# Fitting a nanobody to a surface of helices and loops

How does a binder grip a surface where hydrophobic side chains lie among charges and exposed backbone? It must cover the greasy parts while offering partners to the polar groups it takes away from water. Here a nanobody faces that problem on a cytoplasmic protein from Oceanispirochaeta.

Target: MKKVIIFAFQGEPVCFAHAMLNVLNMDEKGYETGLIIEGSACSLIGALNEPSHPQHKLYSKIISKGLLAGVCRACCHQMGTLEEAEAQGLPLLSDMAGHPPMEPWISKGYEVITL

Starting nanobody: QVQLQESGGGLVQAGGSLRLSCAASRSISIFYSMNWYRQPPGMQRELVATITYDGSTDYADSVKGRFTISRDRARNTVYLQMNSLKPEDTGVYYCNAREVIRARGRSYDYWGQGTQVTVSS

Every structure and binding effect here is computed, not measured. Numbering is sequential along each chain and follows no antibody scheme. All edits are in the binder, and each mutant is compared with the parent sequence, the best design so far.

## 1. Ser29→Asp + Glu99→Asp + Arg102→Lys

What happens when one charge is added and two charged side chains are shortened?

Result: Predicted affinity falls sharply, and no reliable complex emerges. In the parent sequence, Arg102 of the CDR3 loop forms a salt bridge with target Asp27 and hydrogen-bonds to the target backbone at Lys65 and Gly66. Lysine may replace it poorly, but either aspartate could also be responsible.

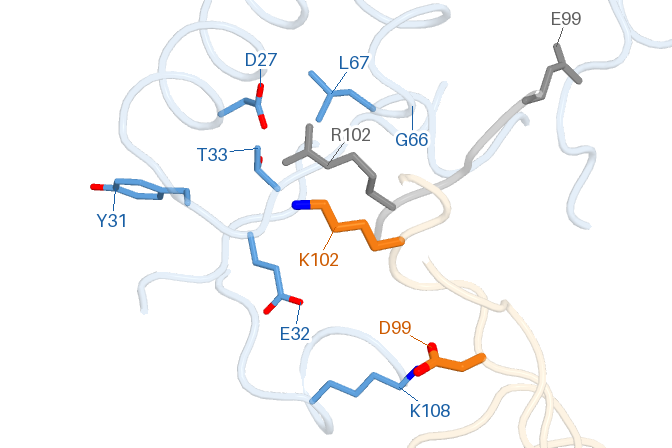
Arg102→Lys and Glu99→Asp, with old side chains gray, new ones orange and target residues, including Asp27 and Gly66, blue. In every panel, a dashed line is a polar contact in that particular model; the text follows the consensus of the predictions, so the two can differ.

## 2. Phe31→Leu + Ile101→Leu + Arg104→Lys

How do edits within a chemical class fare?

Result: This mutant is predicted to bind far worse and cannot be placed with confidence. The original Ile101 rests on target Ala69 and Pro91, and Arg104 on target Leu93 and Trp105. Shape may matter here, though no single edit can be blamed.

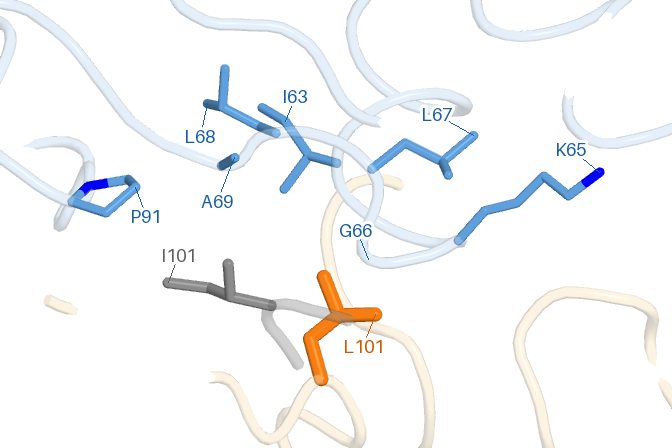
Ile101→Leu overlaid on the parent pose, near target Ala69 and Pro91.

## 3. Ser29→Leu + Phe31→Met + Arg102→Met

What do three flexible, nonpolar side chains bring?

Result: The predicted effect is strongly negative, leaving the binding mode uncertain. Methionine cannot form a salt bridge with target Asp27, a plausible cost that is entangled with the two edits in the CDR1 loop.

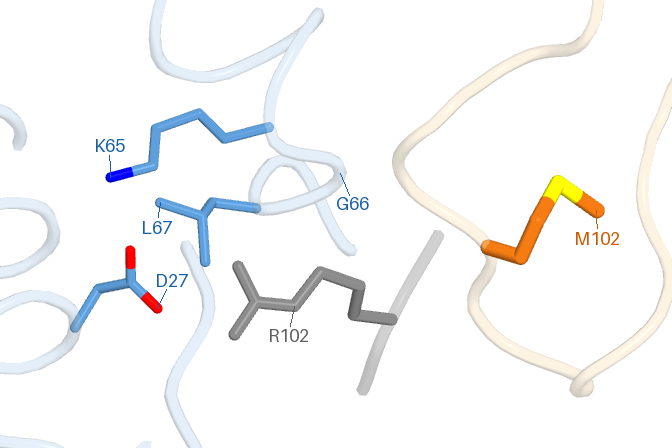
Arg102→Met overlaid on the parent pose, near target Asp27 and Gly66.

## 4. Ile30→Val

What difference does removing one carbon make?

Result: Predicted affinity falls steeply, with no dependable pose. Ile30 lies against Ser60 and Ile63 on a target helix, and valine is probably too short to fill that space.

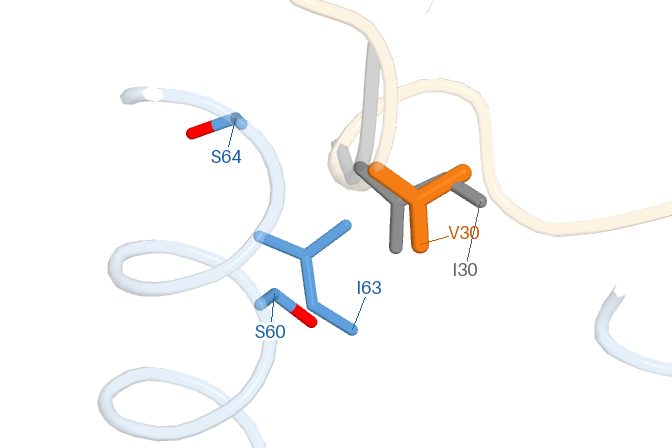
Ile30→Val overlaid on the parent pose, beside target Ser60 and Ile63.

## 5. Ile30→Leu

And if the size stays while the branch moves?

Result: The edit is predicted to be beneficial and enters the parent sequence. Leu30 loses a backbone hydrogen bond to target Ser64 but touches target Gln88 as well as Ser60 and Ile63. Binder Arg26 also gains contact with target Gly89. The wider packing seems to outweigh the lost bond.

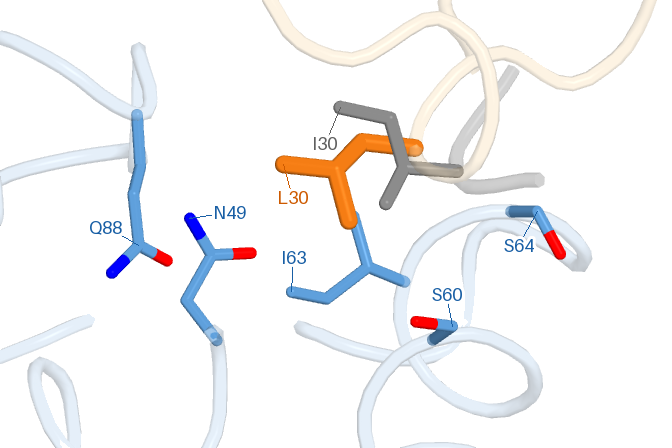
Ile30→Leu among target Ser60, Ile63, Ser64 and Gln88.

## 6. Ser29→Lys + Leu30→Trp

How does the helix receive a positive charge and a double ring?

Result: The mutant is far inferior by the score and has no trustworthy pose. Tryptophan may be too bulky for leucine's place, though lysine could also interfere where Ser29 only grazes the target.

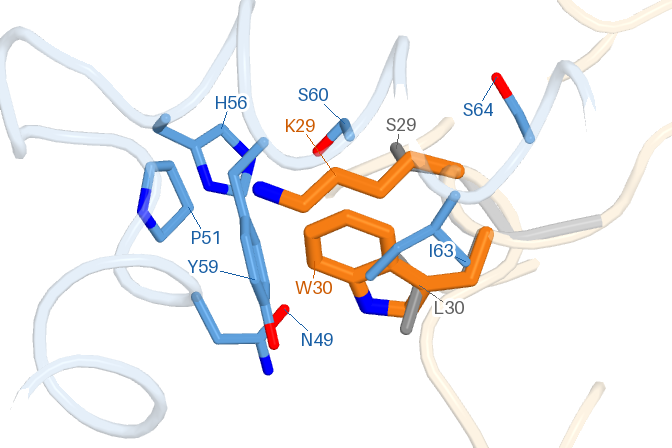
Leu30→Trp and Ser29→Lys overlaid on the parent pose, near target Tyr59, Ser60 and Ile63.

## 7. Leu30→Phe + Val100→Leu

What about moderate growth in two loops?

Result: The pair is predicted to be highly deleterious, and no convincing complex forms. Val100 sits against target Gly66, essentially on backbone, so leucine may lack room there. Phenylalanine's share is unresolved.

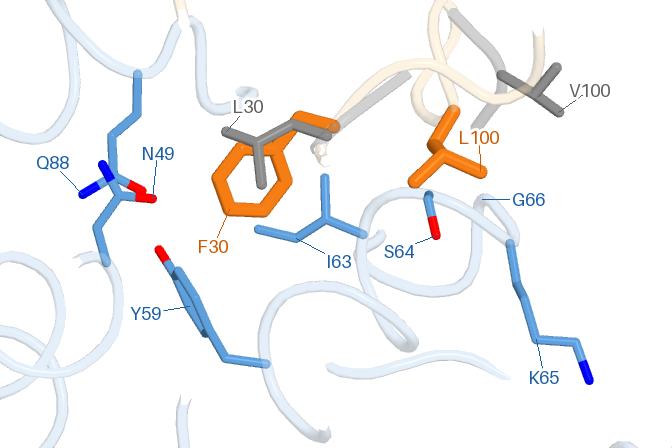
Leu30→Phe and Val100→Leu overlaid on the parent pose, near target Ile63 and Gly66.

## 8. Arg104→Tyr

What if an aromatic ring replaces this charge?

Result: Predicted affinity rises, and Tyr104 is carried forward. In the parent sequence, Arg104 only brushes target Ala69, Leu93 and Trp105. Tyrosine settles against Ala69 and Trp105 and hydrogen-bonds to the Ala69 backbone. A ring with a polar tip appears to suit a hydrophobic patch edged by backbone.

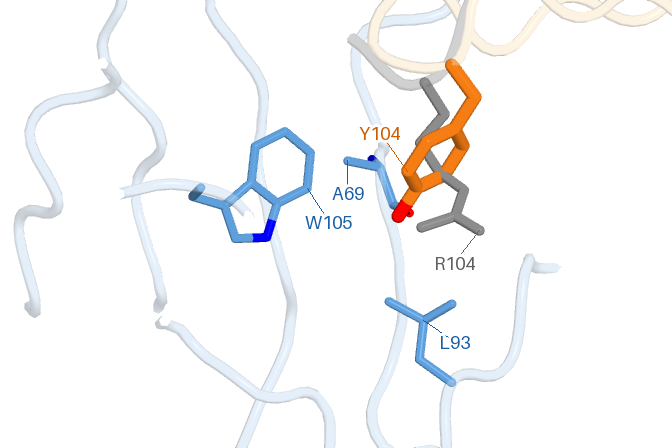
Arg104→Tyr beside target Ala69, Leu93 and Trp105.

## 9. Leu30→Ile

With Tyr104 present, how does isoleucine compare?

Result: It is predicted to bind worse, so leucine stays. Ile30 keeps target Ile63 but loses Ser60 and Gln88. Binder Arg102 meanwhile trades contact with target Leu67 for a hydrogen bond to the Lys65 backbone. Thinner packing is the likely cost.

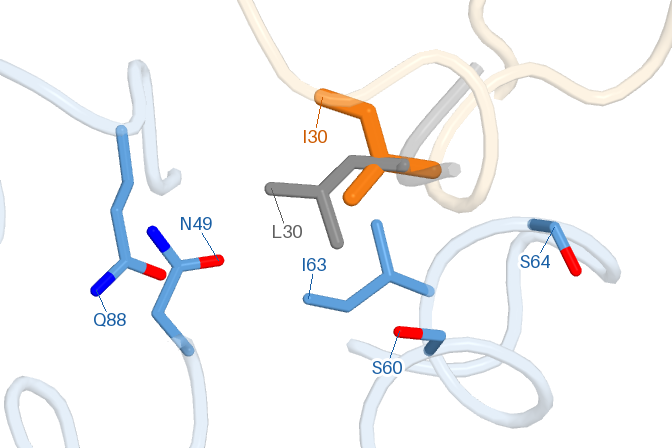
Leu30→Ile near target Ser60, Ile63 and Gln88.

## 10. Leu30→Ala + Tyr32→Gln + Arg102→Ser

What follows from making three side chains smaller?

Result: The predicted effect is large and negative, with no settled pose. Alanine lacks leucine's reach along the helix, and serine has no charge to offer target Asp27, so both loops may lose their footing.

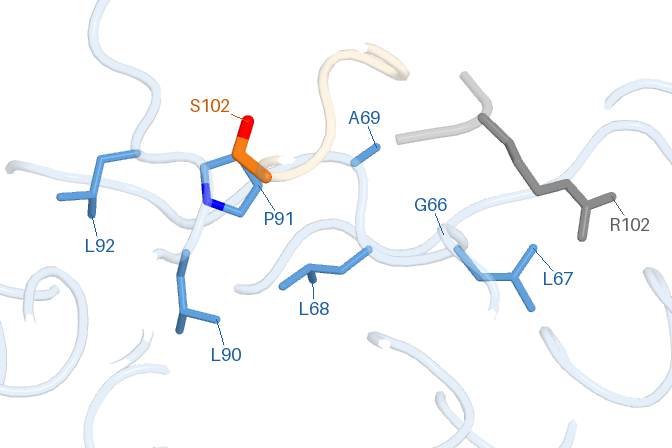
Arg102→Ser overlaid on the parent pose, near target Gly66 and Leu67.

## 11. Tyr32→Thr + Arg102→Lys + Tyr104→Arg

Suppose two tyrosines are replaced and lysine takes position 102?

Result: The mutant is predicted to bind much worse. Lys102 keeps the salt bridge with target Asp27, and Thr32 adds a hydrogen bond to the backbone of target Ser64. However, position 104 loses target Trp105 and its hydrogen bond to Ala69, while binder Val100 leaves target Gly66. Those losses may dominate, although the edits are not separated.

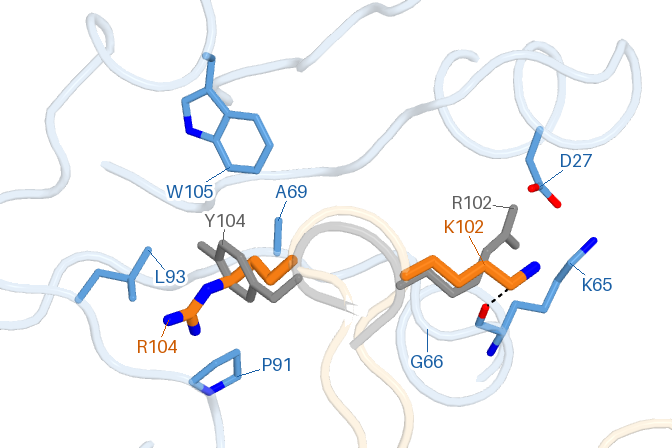
Arg102→Lys and Tyr104→Arg with target Asp27, Ala69 and Trp105.

## 12. Tyr32→His + Ala103→Val + Arg106→Leu

How does a greasier CDR3 fare alongside a histidine in CDR1?

Result: The predicted effect is positive, and all three edits join the parent sequence. Ala103 contacts only target Trp105, whereas Val103 also reaches target Thr33, Ala69 and Tyr110. His32 skims the surface, and position 106 makes no lasting contact before or after. Valine's extra methyl groups offer the likeliest explanation, but they are not tested alone.

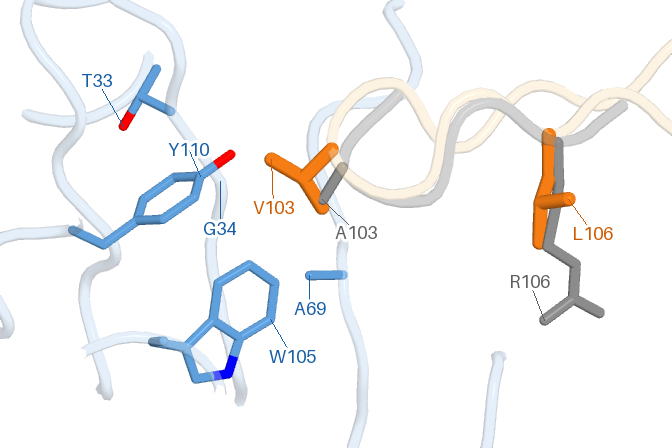
Ala103→Val and Arg106→Leu, with target Thr33, Ala69, Trp105 and Tyr110.

## 13. Leu30→Ile

Which isomer does this new parent sequence prefer?

Result: Isoleucine is inferior by the score. It again holds target Ile63 without Ser60 or Gln88, and binder Val100 slips off target Gly66, suggesting a looser fit in both loops.

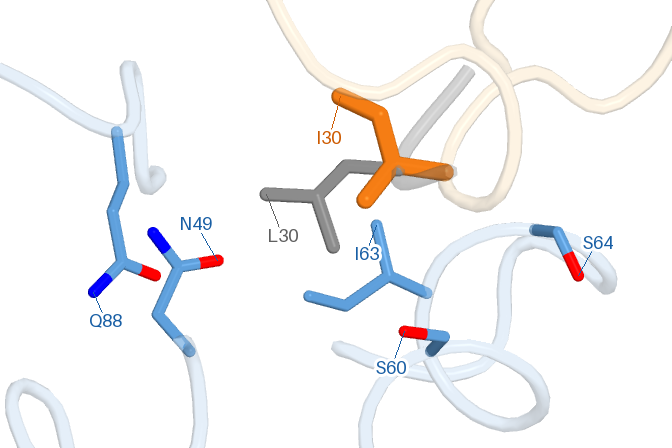
Leu30→Ile beside target Ser60, Ile63 and Gln88.

## 14. Leu30→Phe + Ile101→Val

What if one side chain grows while another shrinks?

Result: The pair is predicted to be about neutral, and the parent sequence stands. Phe30 adds target Asn49 and Tyr59 to leucine's contacts, while Val101 loses target Pro91. Gain and loss may cancel. Phenylalanine can apparently fit, which casts suspicion on Val100→Leu in mutant 7.

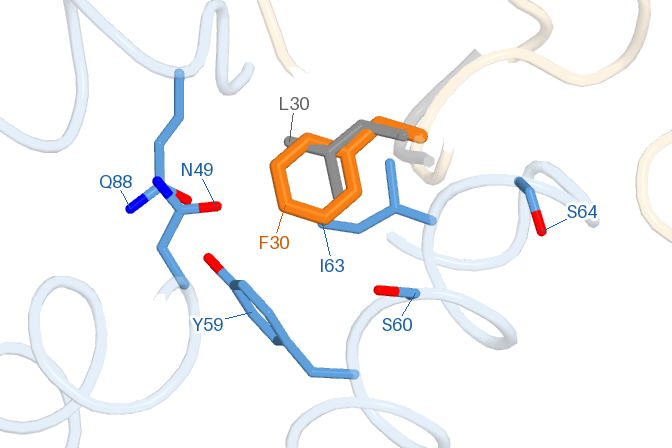
Leu30→Phe among target Asn49, Tyr59, Ile63 and Gln88.

## 15. Leu30→Ile + Glu99→Val

How does isoleucine behave when a CDR3 acid turns nonpolar?

Result: This mutant is predicted to bind better, and both edits are kept. Ile30 holds all of leucine's partners, adds target Tyr59 and regains the backbone hydrogen bond with target Ser64. Binder Arg26 gains a salt bridge to target Glu84 and contact with Ala87, and binder Gln1 bonds backbone to backbone with target Glu86.

Glu99 only grazes target Gly89, and Val99 has no steady partner. Since Leu30→Ile alone is deleterious by the score in this same parent sequence, valine seems to help indirectly, perhaps by letting the loops reseat.

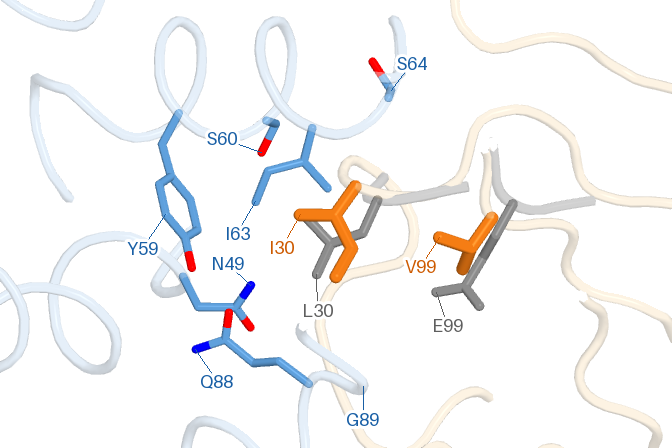
Leu30→Ile and Glu99→Val, with target Tyr59, Ser64, Gln88 and Gly89.

## 16. Phe31→Thr

What does a small polar residue do in this ring's place?

Result: Predicted affinity falls a long way. Both residues merely skim target Ser64, so direct contact does not explain it. Elsewhere, binder Arg26 trades its salt bridge with target Glu84 for a hydrogen bond to the Ala87 backbone, and binder Ser27 and Ile30 lose target Asn49 and Ser60, respectively. Phe31 may brace CDR1 from within.

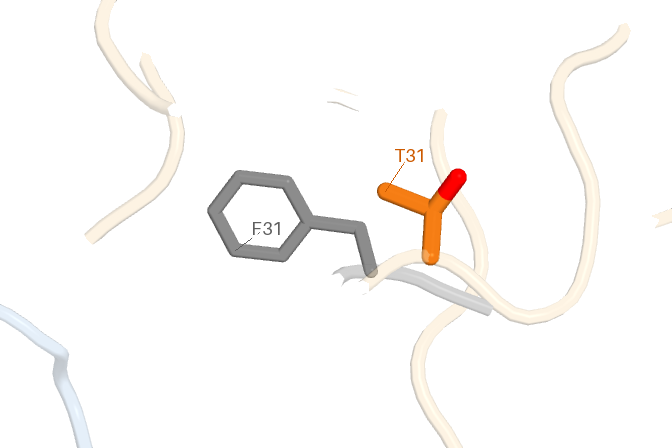
Phe31→Thr, with no target residue close enough to be drawn.

## 17. His32→Asn

How does an amide compare with an imidazole?

Result: The edit is predicted to be deleterious and is not kept. Like His32 in this parent sequence, Asn32 hydrogen-bonds to the backbone of target Ser64. Yet binder Ser27 loses its bond to target Asn49, and binder Ile30 loses target Gln88, suggesting that the loop shifts.

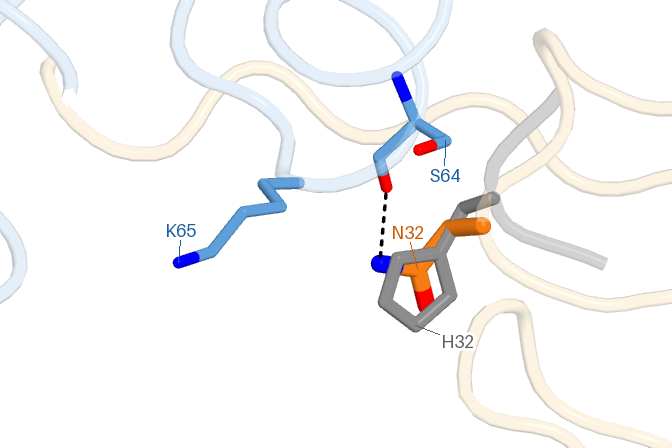
His32→Asn beside target Ser64 and Lys65.

## What does this target want?

The best design is mutant 15, predicted to bind far better than the start. It carries Tyr32→His + Glu99→Val + Ala103→Val + Arg104→Tyr + Arg106→Leu.

Final nanobody: QVQLQESGGGLVQAGGSLRLSCAASRSISIFHSMNWYRQPPGMQRELVATITYDGSTDYADSVKGRFTISRDRARNTVYLQMNSLKPEDTGVYYCNARVVIRVYGLSYDYWGQGTQVTVSS

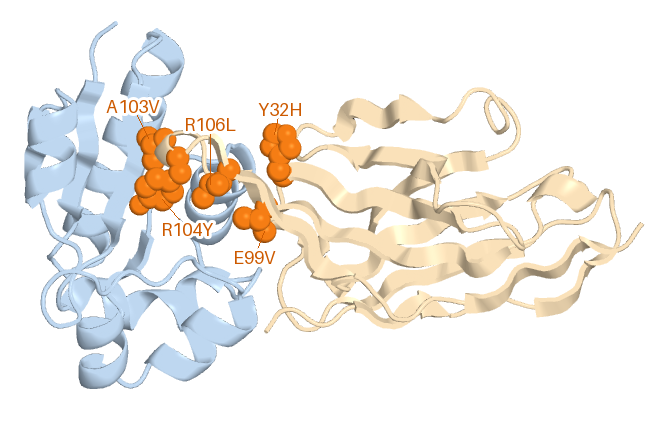
The final complex, with the target pale blue, the binder pale orange and side chains that differ from the start as orange spheres.

In CDR3, the predictions favor Tyr104 and a compact hydrophobe such as Val103 over target Ala69 and Trp105. They favor keeping Arg102 opposite target Asp27, Val100 on target Gly66 and Ile101 on target Pro91, although these three are only ever changed alongside other edits.

In CDR1, they favor a medium-sized hydrophobe at position 30 against target Ser60, Ile63 and Gln88. Leucine beats isoleucine while the binder has Glu99, but isoleucine with Val99 scores best, with binder Arg26 reaching target Glu84. Phe31 and His32 appear to support that loop.

The predictions disfavor valine at binder position 30, threonine at 31 and asparagine at 32, as well as the combinations that put alanine or tryptophan at 30 or remove Arg102. They also caution against treating a residue as expendable because it scarcely touches the target.